# Antibody Fv design against RfaH

The target is the transcriptional activator RfaH from Vibrio scophthalmi: MDEIYSASSDCKRWFLVRCKSKQEQRASLNFSNQMITSYYPTIGVLKTSRGKTTLKQEALFPGYLFVHLDISSNYASKVNNTFGVYGFVNFAGKPQMVIA

The starting Fv, with its heavy chain (HC) and light chain (LC) each numbered sequentially: VH: QVQLQQSDAELVKPGASVKISCKASGYTLIFYEIHWVKQKPEQGLEWIGYILPYFGLIKYNEKFKGKATLTADKSSSTAYMQLNSLTSEDSAVYFCKMQYPDYWGQGTTLTVSS VL: DIVMTQSQKFMSTSLGNRVSVTCKASQNIDSDLAWFQQKPGQSPKTLIYSASDRHSGVPDRFTGSGSGTDFTLTINNVQSEDLAEYFCQQEYNPTDTFGGGTKLEIK

Predicted starting complex, target first:
Amino acid sequence: MDEIYSASSDCKRWFLVRCKSKQEQRASLNFSNQMITSYYPTIGVLKTSRGKTTLKQEALFPGYLFVHLDISSNYASKVNNTFGVYGFVNFAGKPQMVIA
Amino acid sequence: QVQLQQSDAELVKPGASVKISCKASGYTLIFYEIHWVKQKPEQGLEWIGYILPYFGLIKYNEKFKGKATLTADKSSSTAYMQLNSLTSEDSAVYFCKMQYPDYWGQGTTLTVSS
Amino acid sequence: DIVMTQSQKFMSTSLGNRVSVTCKASQNIDSDLAWFQQKPGQSPKTLIYSASDRHSGVPDRFTGSGSGTDFTLTINNVQSEDLAEYFCQQEYNPTDTFGGGTKLEIK
């Protein structure tokens, strides 16, 4: 089977993961400790308070991260057991690959 | 503080449908989970489902599948809940709620009366 | 589904007292519990998330505690504006469920 990831193929893809409320940074640290690459996107938001404007970094997708892994590997099961994580976001019953 | 503005109260007949809107003032809601909650005076709060418009992610409480349809209009930054085949059991106050940060809409009262 | 139970439907207290509102989950939900306040004729307002973290602007006389299956909202130095109904909600999975609510009356 040509799709049985040959020894030369990189099978890692980006997946969307739902995190528990306000646990995204903790989940990201826990992924790093398990050698799982993750990405937690932020956006700069200008906030004005009492006449001062500051740039604050806020989550682009609160409650979500991206993980880069081979979904068929034993790392995939570790995602669901990571503190701060609900698990993969599934579309049609399968983990959603979000970056080609 | 974020303000979620819901559409006005509705008085409708059994068998009709209604579409309730929810809009965040000064914010785009397409990056947030927008949850919908039903409240009857004697029965507390029931979770209906959520939509996250950017990903097209929708989840329903199984009890409300077929009753409720969640949609959003990204260009107007408005979330909608349509309730179909209305009966008196659908008479309630319906809230939208932005999840994380948590902000609640003011509620929309639906009265289904013949 | 995760069933959330608030066994006390009504509670009465006096100004300045301490009260505790309890909530029990039908299974372990870690610390994934929120508390809401709903005053008569108003929408709910989030008080506590993650079992013990106060939402922005919530007075420090409101404290949340517990983990696993048993959770408590404690209101110290009860004020007249605390006349409300208090609900718990599990946040352990996205198909959330609420407790039945506890109405606090002030004598």
């Amino acid at each position: 089977m040509d799709e049985i990831y040959s020894a030369s193929s990189d099978c890692k893809r980006w997946f969307l993961v739902r995190c528990k409320s306000k646990q995204e940074q903790r989940a990201s640290l826990n992924f790093s400790n398990q050698m799982i690459t993750s990405y937690y996107p932020t956006i700069g938001v200008l906030k004005t308070s009492r006449g001062k404007t500051t740039l604050k970094q806020e989550a682009l997708f609160p409650g979500y991260l991206f993980v880069h892994l081979d979904i068929s590997s034993n790392y995939a099961s570790k995602v669901n057991n990571t503190f701060g994580v609900y698990g993969f976001v599934n579309f049609a019953g399968k983990p959603q690959m979000v970056i080609a | 503080q974020v303000q979620l503005q819901q559409s006005d109260a509705e008085l409708v007949k059994p068998g009709a449908s209604v579409k309730i809107s929810c809009k965040a003032s000064g914010y785009t809601l397409i990056f947030y989970e927008i949850h919908w909650v039903k409240q009857k005076p004697e029965q507390g709060l029931e979770w209906i489902g959520y939509i996250l418009p950017y990903f097209g992610l929708i989840k329903y409480n199984e009890k409300f599948k077929g009753k409720a349809t969640l949609t959003a209009d990204k260009s107007s930054s408005t979330a909608y809940m349509q309730l179909n085949s209305l009966t008196s059991e659908d008479s309630a106050v319906y809230f939208c709620k932005m999840q994380y940060p948590d902000y609640w809409g003011q509620g929309t009262t639906l009265t289904v009366s013949s | 589904d995760i069933v959330m139970t608030q066994s006390q439907k009504f509670m009465s207290t006096s100004l300045g007292n301490r009260v505790s509102v309890t909530c029990k989950a039908s299974q372990n939900i870690d610390s994934d519990l929120a508390w809401f306040q709903q005053k008569p004729g108003q929408s709910p307002k989030t008080l506590i998330y993650s079992a013990s973290d106060r939402h922005s602007g919530v007075p420090d006389r409101f404290t949340g505690s517990g983990s696993g299956t048993d959770f408590t909202l404690t209101i110290n130095n009860v004020q007249s504006e605390d006349l409300a109904e208090y609900f718990c909600q599990q946040e352990y999975n996205p198909t959330d469920t609420f407790g039945g609510g506890t109405k606090l009356e002030i004598k």

However plausible they look, all structures and binding effects here are predicted, not measured.

## Trial 1

With HC L52Y, HC Y54S and LC D32E, computed binding goes down. In the starting design, CDR-H2 residues L52 and Y54 rest against target Y64 and F61 respectively, while LC D32 forms a salt bridge with target K20. The variant cannot be placed reliably, so its contacts are unknown. Crowding at HC 52, the lost ring at HC 54 or the longer acid could each contribute.

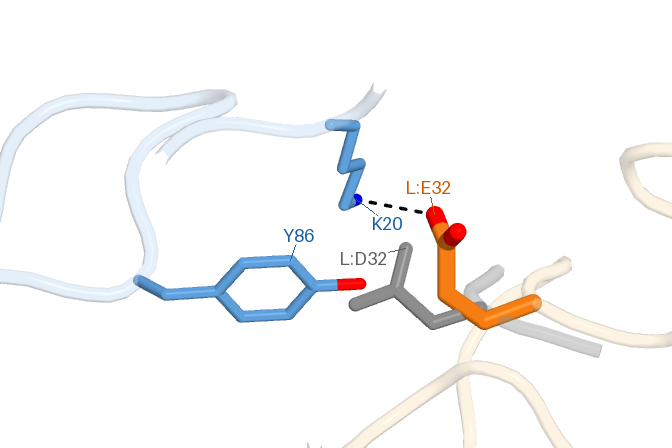
LC D32E near target K20 and Y86, with the old side chain in gray, the new one in orange and target residues in blue. Only one of the repeated predictions is pictured each time, with dashes for its possible hydrogen bonds; a bond that most other predictions lack is treated as absent in the text.

## Trial 2

LC Y92F leaves computed binding about level. The CDR-L3 tyrosine only grazes target K20 and Y86, whereas phenylalanine settles against Y86. The hydroxyl seems dispensable, but the closer contact brings no clear gain, and the starting design remains the current lead.

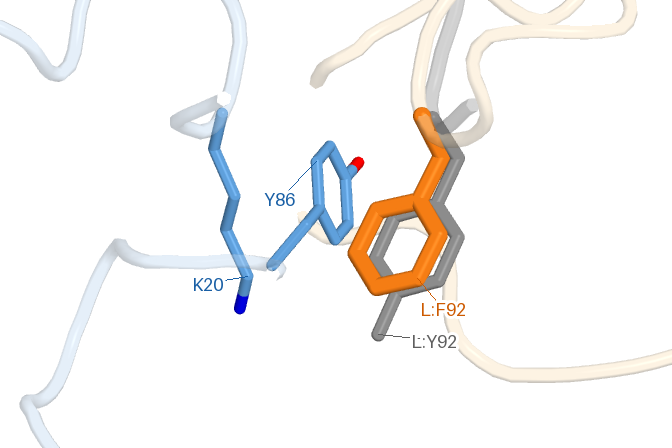
LC Y92F beside target K20 and Y86, with the old binder laid onto the new pose.

## Trial 3

Combining HC E33Y, Y50W and L52V sends computed binding sharply down. E33, in CDR-H1, makes a salt bridge with target R18 and both hydrogen-bonds to and leans against target Y64. HC Y50 skims the same residues, and HC L52 touches Y64. No dependable pose emerges. Losing the charge that complements R18 is a likely cause, although the other mutations disturb the same patch.

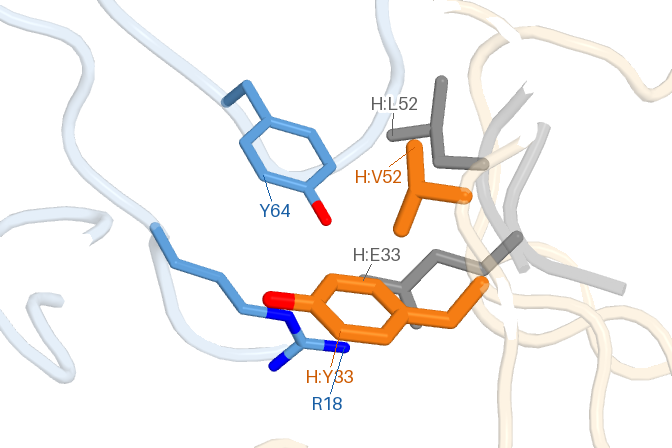
HC E33Y and L52V near target R18 and Y64, with the variant laid onto the earlier design's pose.

## Trial 4

HC L52G alone brings computed binding down. Glycine removes the side chain that covers target Y64, and the complex becomes uncertain. I infer that this ring needs a hydrophobic neighbour, though glycine may also loosen CDR-H2.

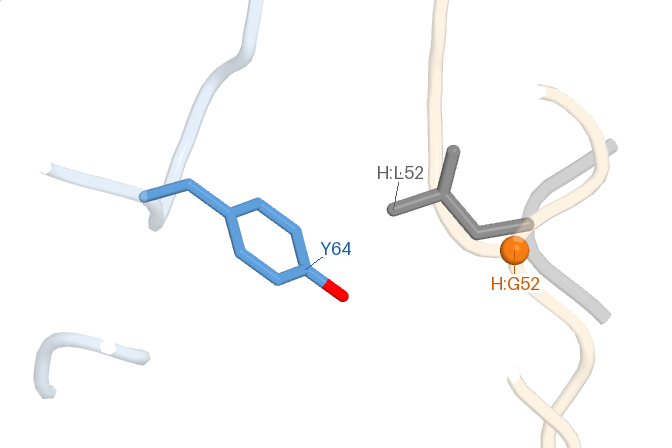
HC L52G next to target Y64.

## Trial 5

For HC F31M, E33D and F55W together, computed binding falls. In the current lead, HC F31 lies against target L60 and F61, and HC F55 against target L16, F61 and F66. Aspartate at HC 33 keeps the charge but may not reach target R18 and Y64, while tryptophan may crowd its hydrophobic patch. The variant has no trustworthy pose, and the effects cannot be separated.

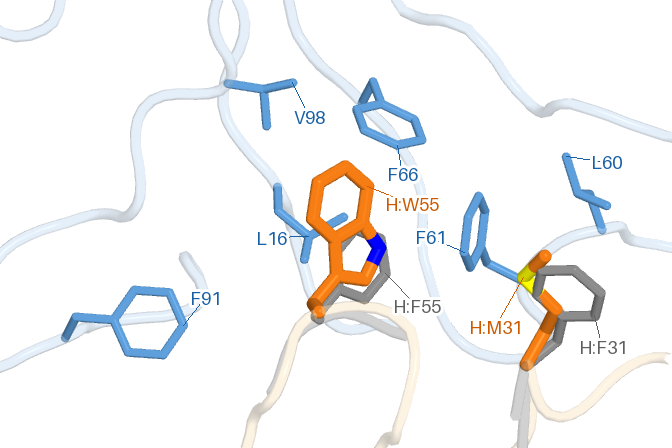
HC F55W and F31M among target L16, L60, F61, F66, F91 and V98.

## Trial 6

The mutation is HC L52E, and computed binding goes down. Leucine's contact with target Y64 gives way to a poorly defined complex. A carboxylate is probably costly to bury beside that ring, which fits the idea that this position needs nonpolar bulk.

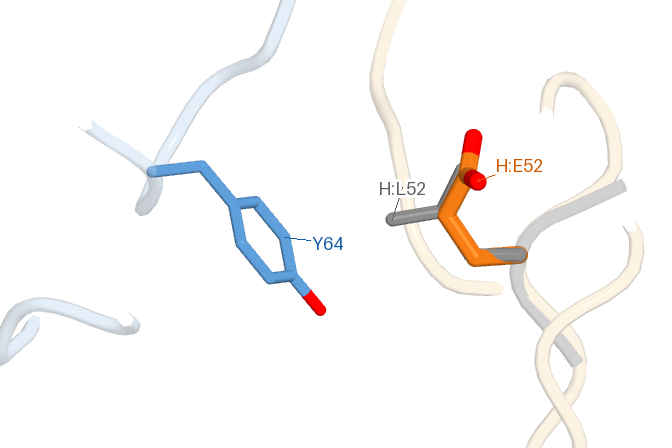
HC L52E near target Y64, with the variant laid onto the earlier design's pose.

## Trial 7

After HC I30T, computed binding is essentially unchanged. Neither isoleucine nor threonine at this CDR-H1 position keeps a consistent contact with RfaH, which presumably explains the tolerance. The mutation is not kept.

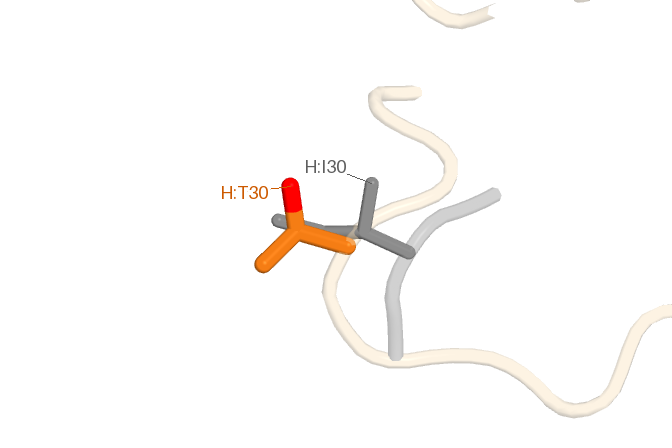
HC I30T, with no target residue close enough to be drawn.

## Trial 8

HC L57R, HC Y100H and LC D30S together take computed binding down. HC L57 sits against target Y64, V89 and F91, HC Y100 in CDR-H3 meets target K22 and P62, and LC D30 pairs with target K20. The new arrangement is unresolved. Putting a charge on a hydrophobic patch and removing a salt bridge are both plausible penalties, but neither is tested alone.

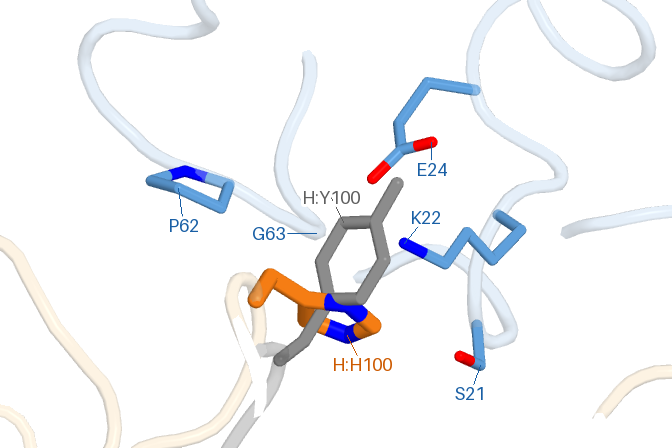
HC Y100H among target S21, K22, E24, P62 and G63.

## Trial 9

With the framework mutation LC Y49F, computed binding holds roughly steady. Tyrosine lies along target K22 and hydrogen-bonds to it; phenylalanine keeps only the nonpolar contact. HC Y100 also loses touch with K22. Neither lost interaction appears to matter much, and the current lead is still the starting design.

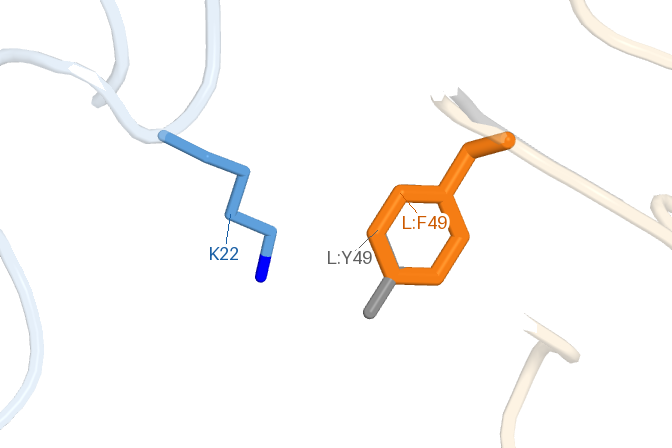
LC Y49F beside target K22, with the old binder laid onto the new pose.

## Trial 10

Introducing HC L52M, L57I and Q99R raises computed binding. M52 preserves the contact with target Y64, and I57 keeps target Y64 and V89 but gives up F91. In CDR-H3, where Q99 had no lasting contact, R99 hydrogen-bonds to target S21 and the backbone of C19, despite approaching the like-charged R18.

Elsewhere, HC Y50 closes onto target R18 and HC F55 reaches target Y64, while HC F31 loses target L60 and LC D30 loses its salt bridge to target K20. The new hydrogen bonds are an attractive explanation, but the credit belongs to the set. All three mutations enter the current lead.

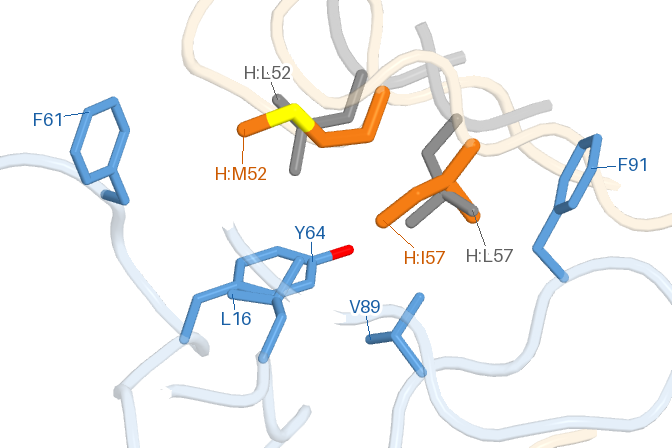
HC L57I and L52M among target L16, F61, Y64, V89 and F91.

## Trial 11

Computed binding goes up with HC F31R. The phenylalanine by now touches only target F61. Arginine keeps that contact, recovers target L60 and hydrogen-bonds to the L60 backbone. Its aliphatic stem probably stands in for the ring while its polar tip adds an anchor. R31 joins the current lead.

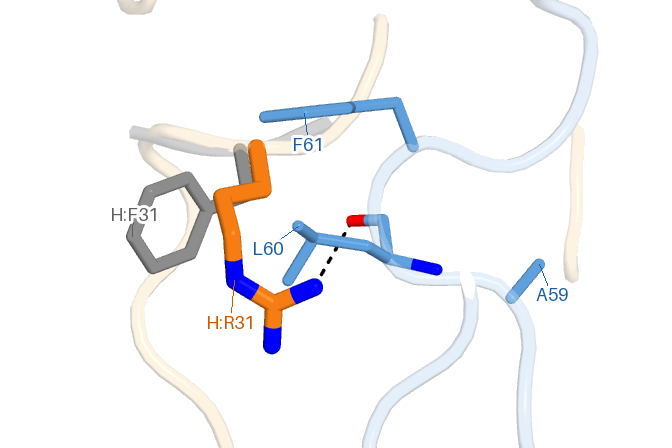
HC F31R beside target A59, L60 and F61.

## Trial 12

HC Y32F, F55D and Y100H produce a steep drop in computed binding. In the current lead, HC Y32 rests on target P62, HC F55 covers target L16, F61, Y64 and F66, and HC Y100 contacts target K22, E24, P62 and G63. The variant finds no convincing pose. I suspect F55D most, since it puts a small acid on a broad hydrophobic surface, but the trial does not isolate it.

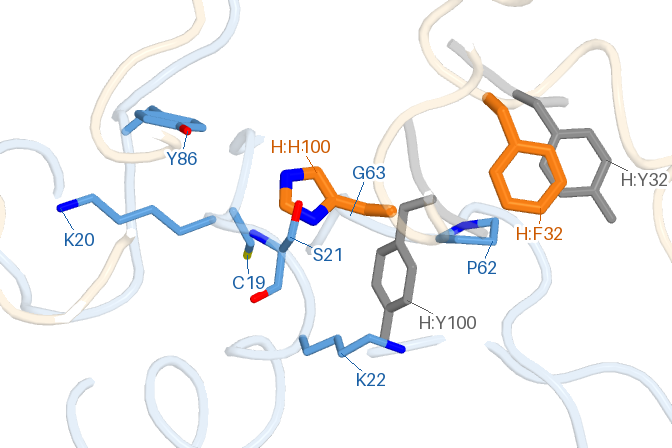
HC Y100H and Y32F near target C19, K20, S21, K22, P62, G63 and Y86, with the variant laid onto the earlier design's pose.

## Trial 13

When HC Y100G is made, computed binding goes up. The ring's contacts with target K22, E24, P62 and G63 give way to a hydrogen bond from the glycine backbone to K22. HC D102 gains a salt bridge with that lysine, and LC E91 gains a hydrogen bond to target S21. Removing the ring may let the loops fit more closely around S21 and K22; histidine, tried only alongside other mutations, would have kept much of the bulk. G100 is carried into the current lead.

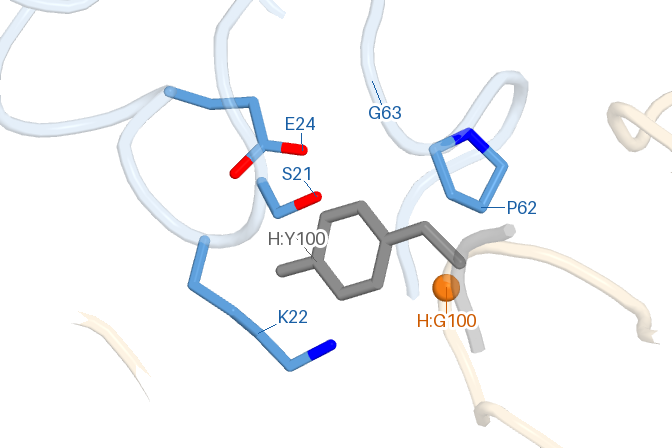
HC Y100G among target S21, K22, E24, P62 and G63.

## Trial 14

On its own, HC E33V drives computed binding far down. Valine can make neither the salt bridge to target R18 nor the hydrogen bond to target Y64, and the model no longer settles on a pose. Together with the tyrosine and aspartate variants, this suggests that both glutamate's charge and its reach matter, though only valine is tested alone.

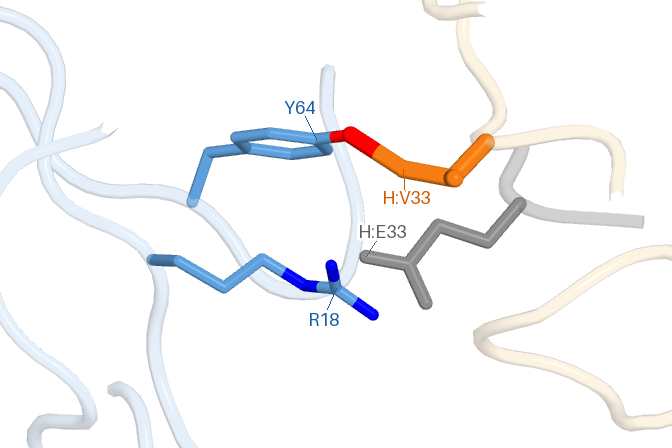
HC E33V near target R18 and Y64.

## Trial 15

With HC Y32L, HC D102W and LC H55Q, computed binding falls heavily. HC Y32 contacts target P62, HC D102 pairs with target K22, and LC H55 in CDR-L2 merely brushes that lysine. The variant's placement is unreliable. Swapping the acid for a bulky indole may be the main cost, but losing the ring against P62 could matter too.

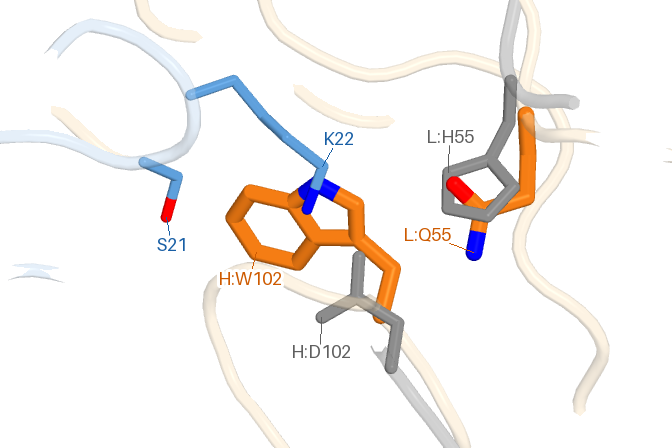
HC D102W and LC H55Q near target S21 and K22, with the variant laid onto the earlier design's pose.

## The final design

The best design comes from trial 13 and carries HC F31R, L52M, L57I, Q99R and Y100G. Its computed binding is far above that of the start, and its interface is predicted with confidence.

Final sequence: VH: QVQLQQSDAELVKPGASVKISCKASGYTLIRYEIHWVKQKPEQGLEWIGYIMPYFGIIKYNEKFKGKATLTADKSSSTAYMQLNSLTSEDSAVYFCKMRGPDYWGQGTTLTVSS VL: DIVMTQSQKFMSTSLGNRVSVTCKASQNIDSDLAWFQQKPGQSPKTLIYSASDRHSGVPDRFTGSGSGTDFTLTINNVQSEDLAEYFCQQEYNPTDTFGGGTKLEIK

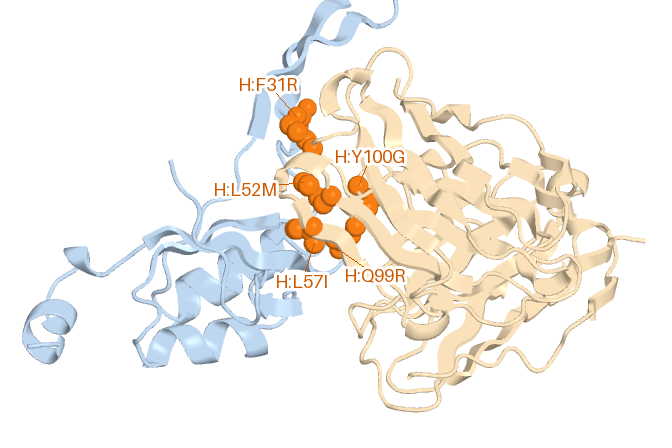
The final complex, with the target in pale blue, the binder in pale orange and side chains that differ from the start as orange spheres.

## What RfaH wants from a binder

The predictions favor nonpolar cover for the patch formed by target L16, F61, Y64, F66 and V89, supplied by aromatic HC Y54 and F55 and aliphatic HC M52 and I57. At its edge, HC Y32 rests on target P62, and arginine does better than phenylalanine at HC 31, probably by also bonding to the target L60 backbone.

They also favor acids facing the target's basic residues: HC E33 for R18, HC D102 for K22 and LC D32 for K20. E33 has the clearest support. Around target C19 to K22, the preferred design offers hydrogen bonds from HC R99, LC E91 and the backbone of HC G100, where glycine outperforms tyrosine.

The predictions argue against replacing HC E33, against glycine or an acid at HC 52 and, less directly, against charges at HC 55 or 57 and bulk in place of HC D102. Conservative changes at LC 49 and 92, and threonine at HC 30, make little difference.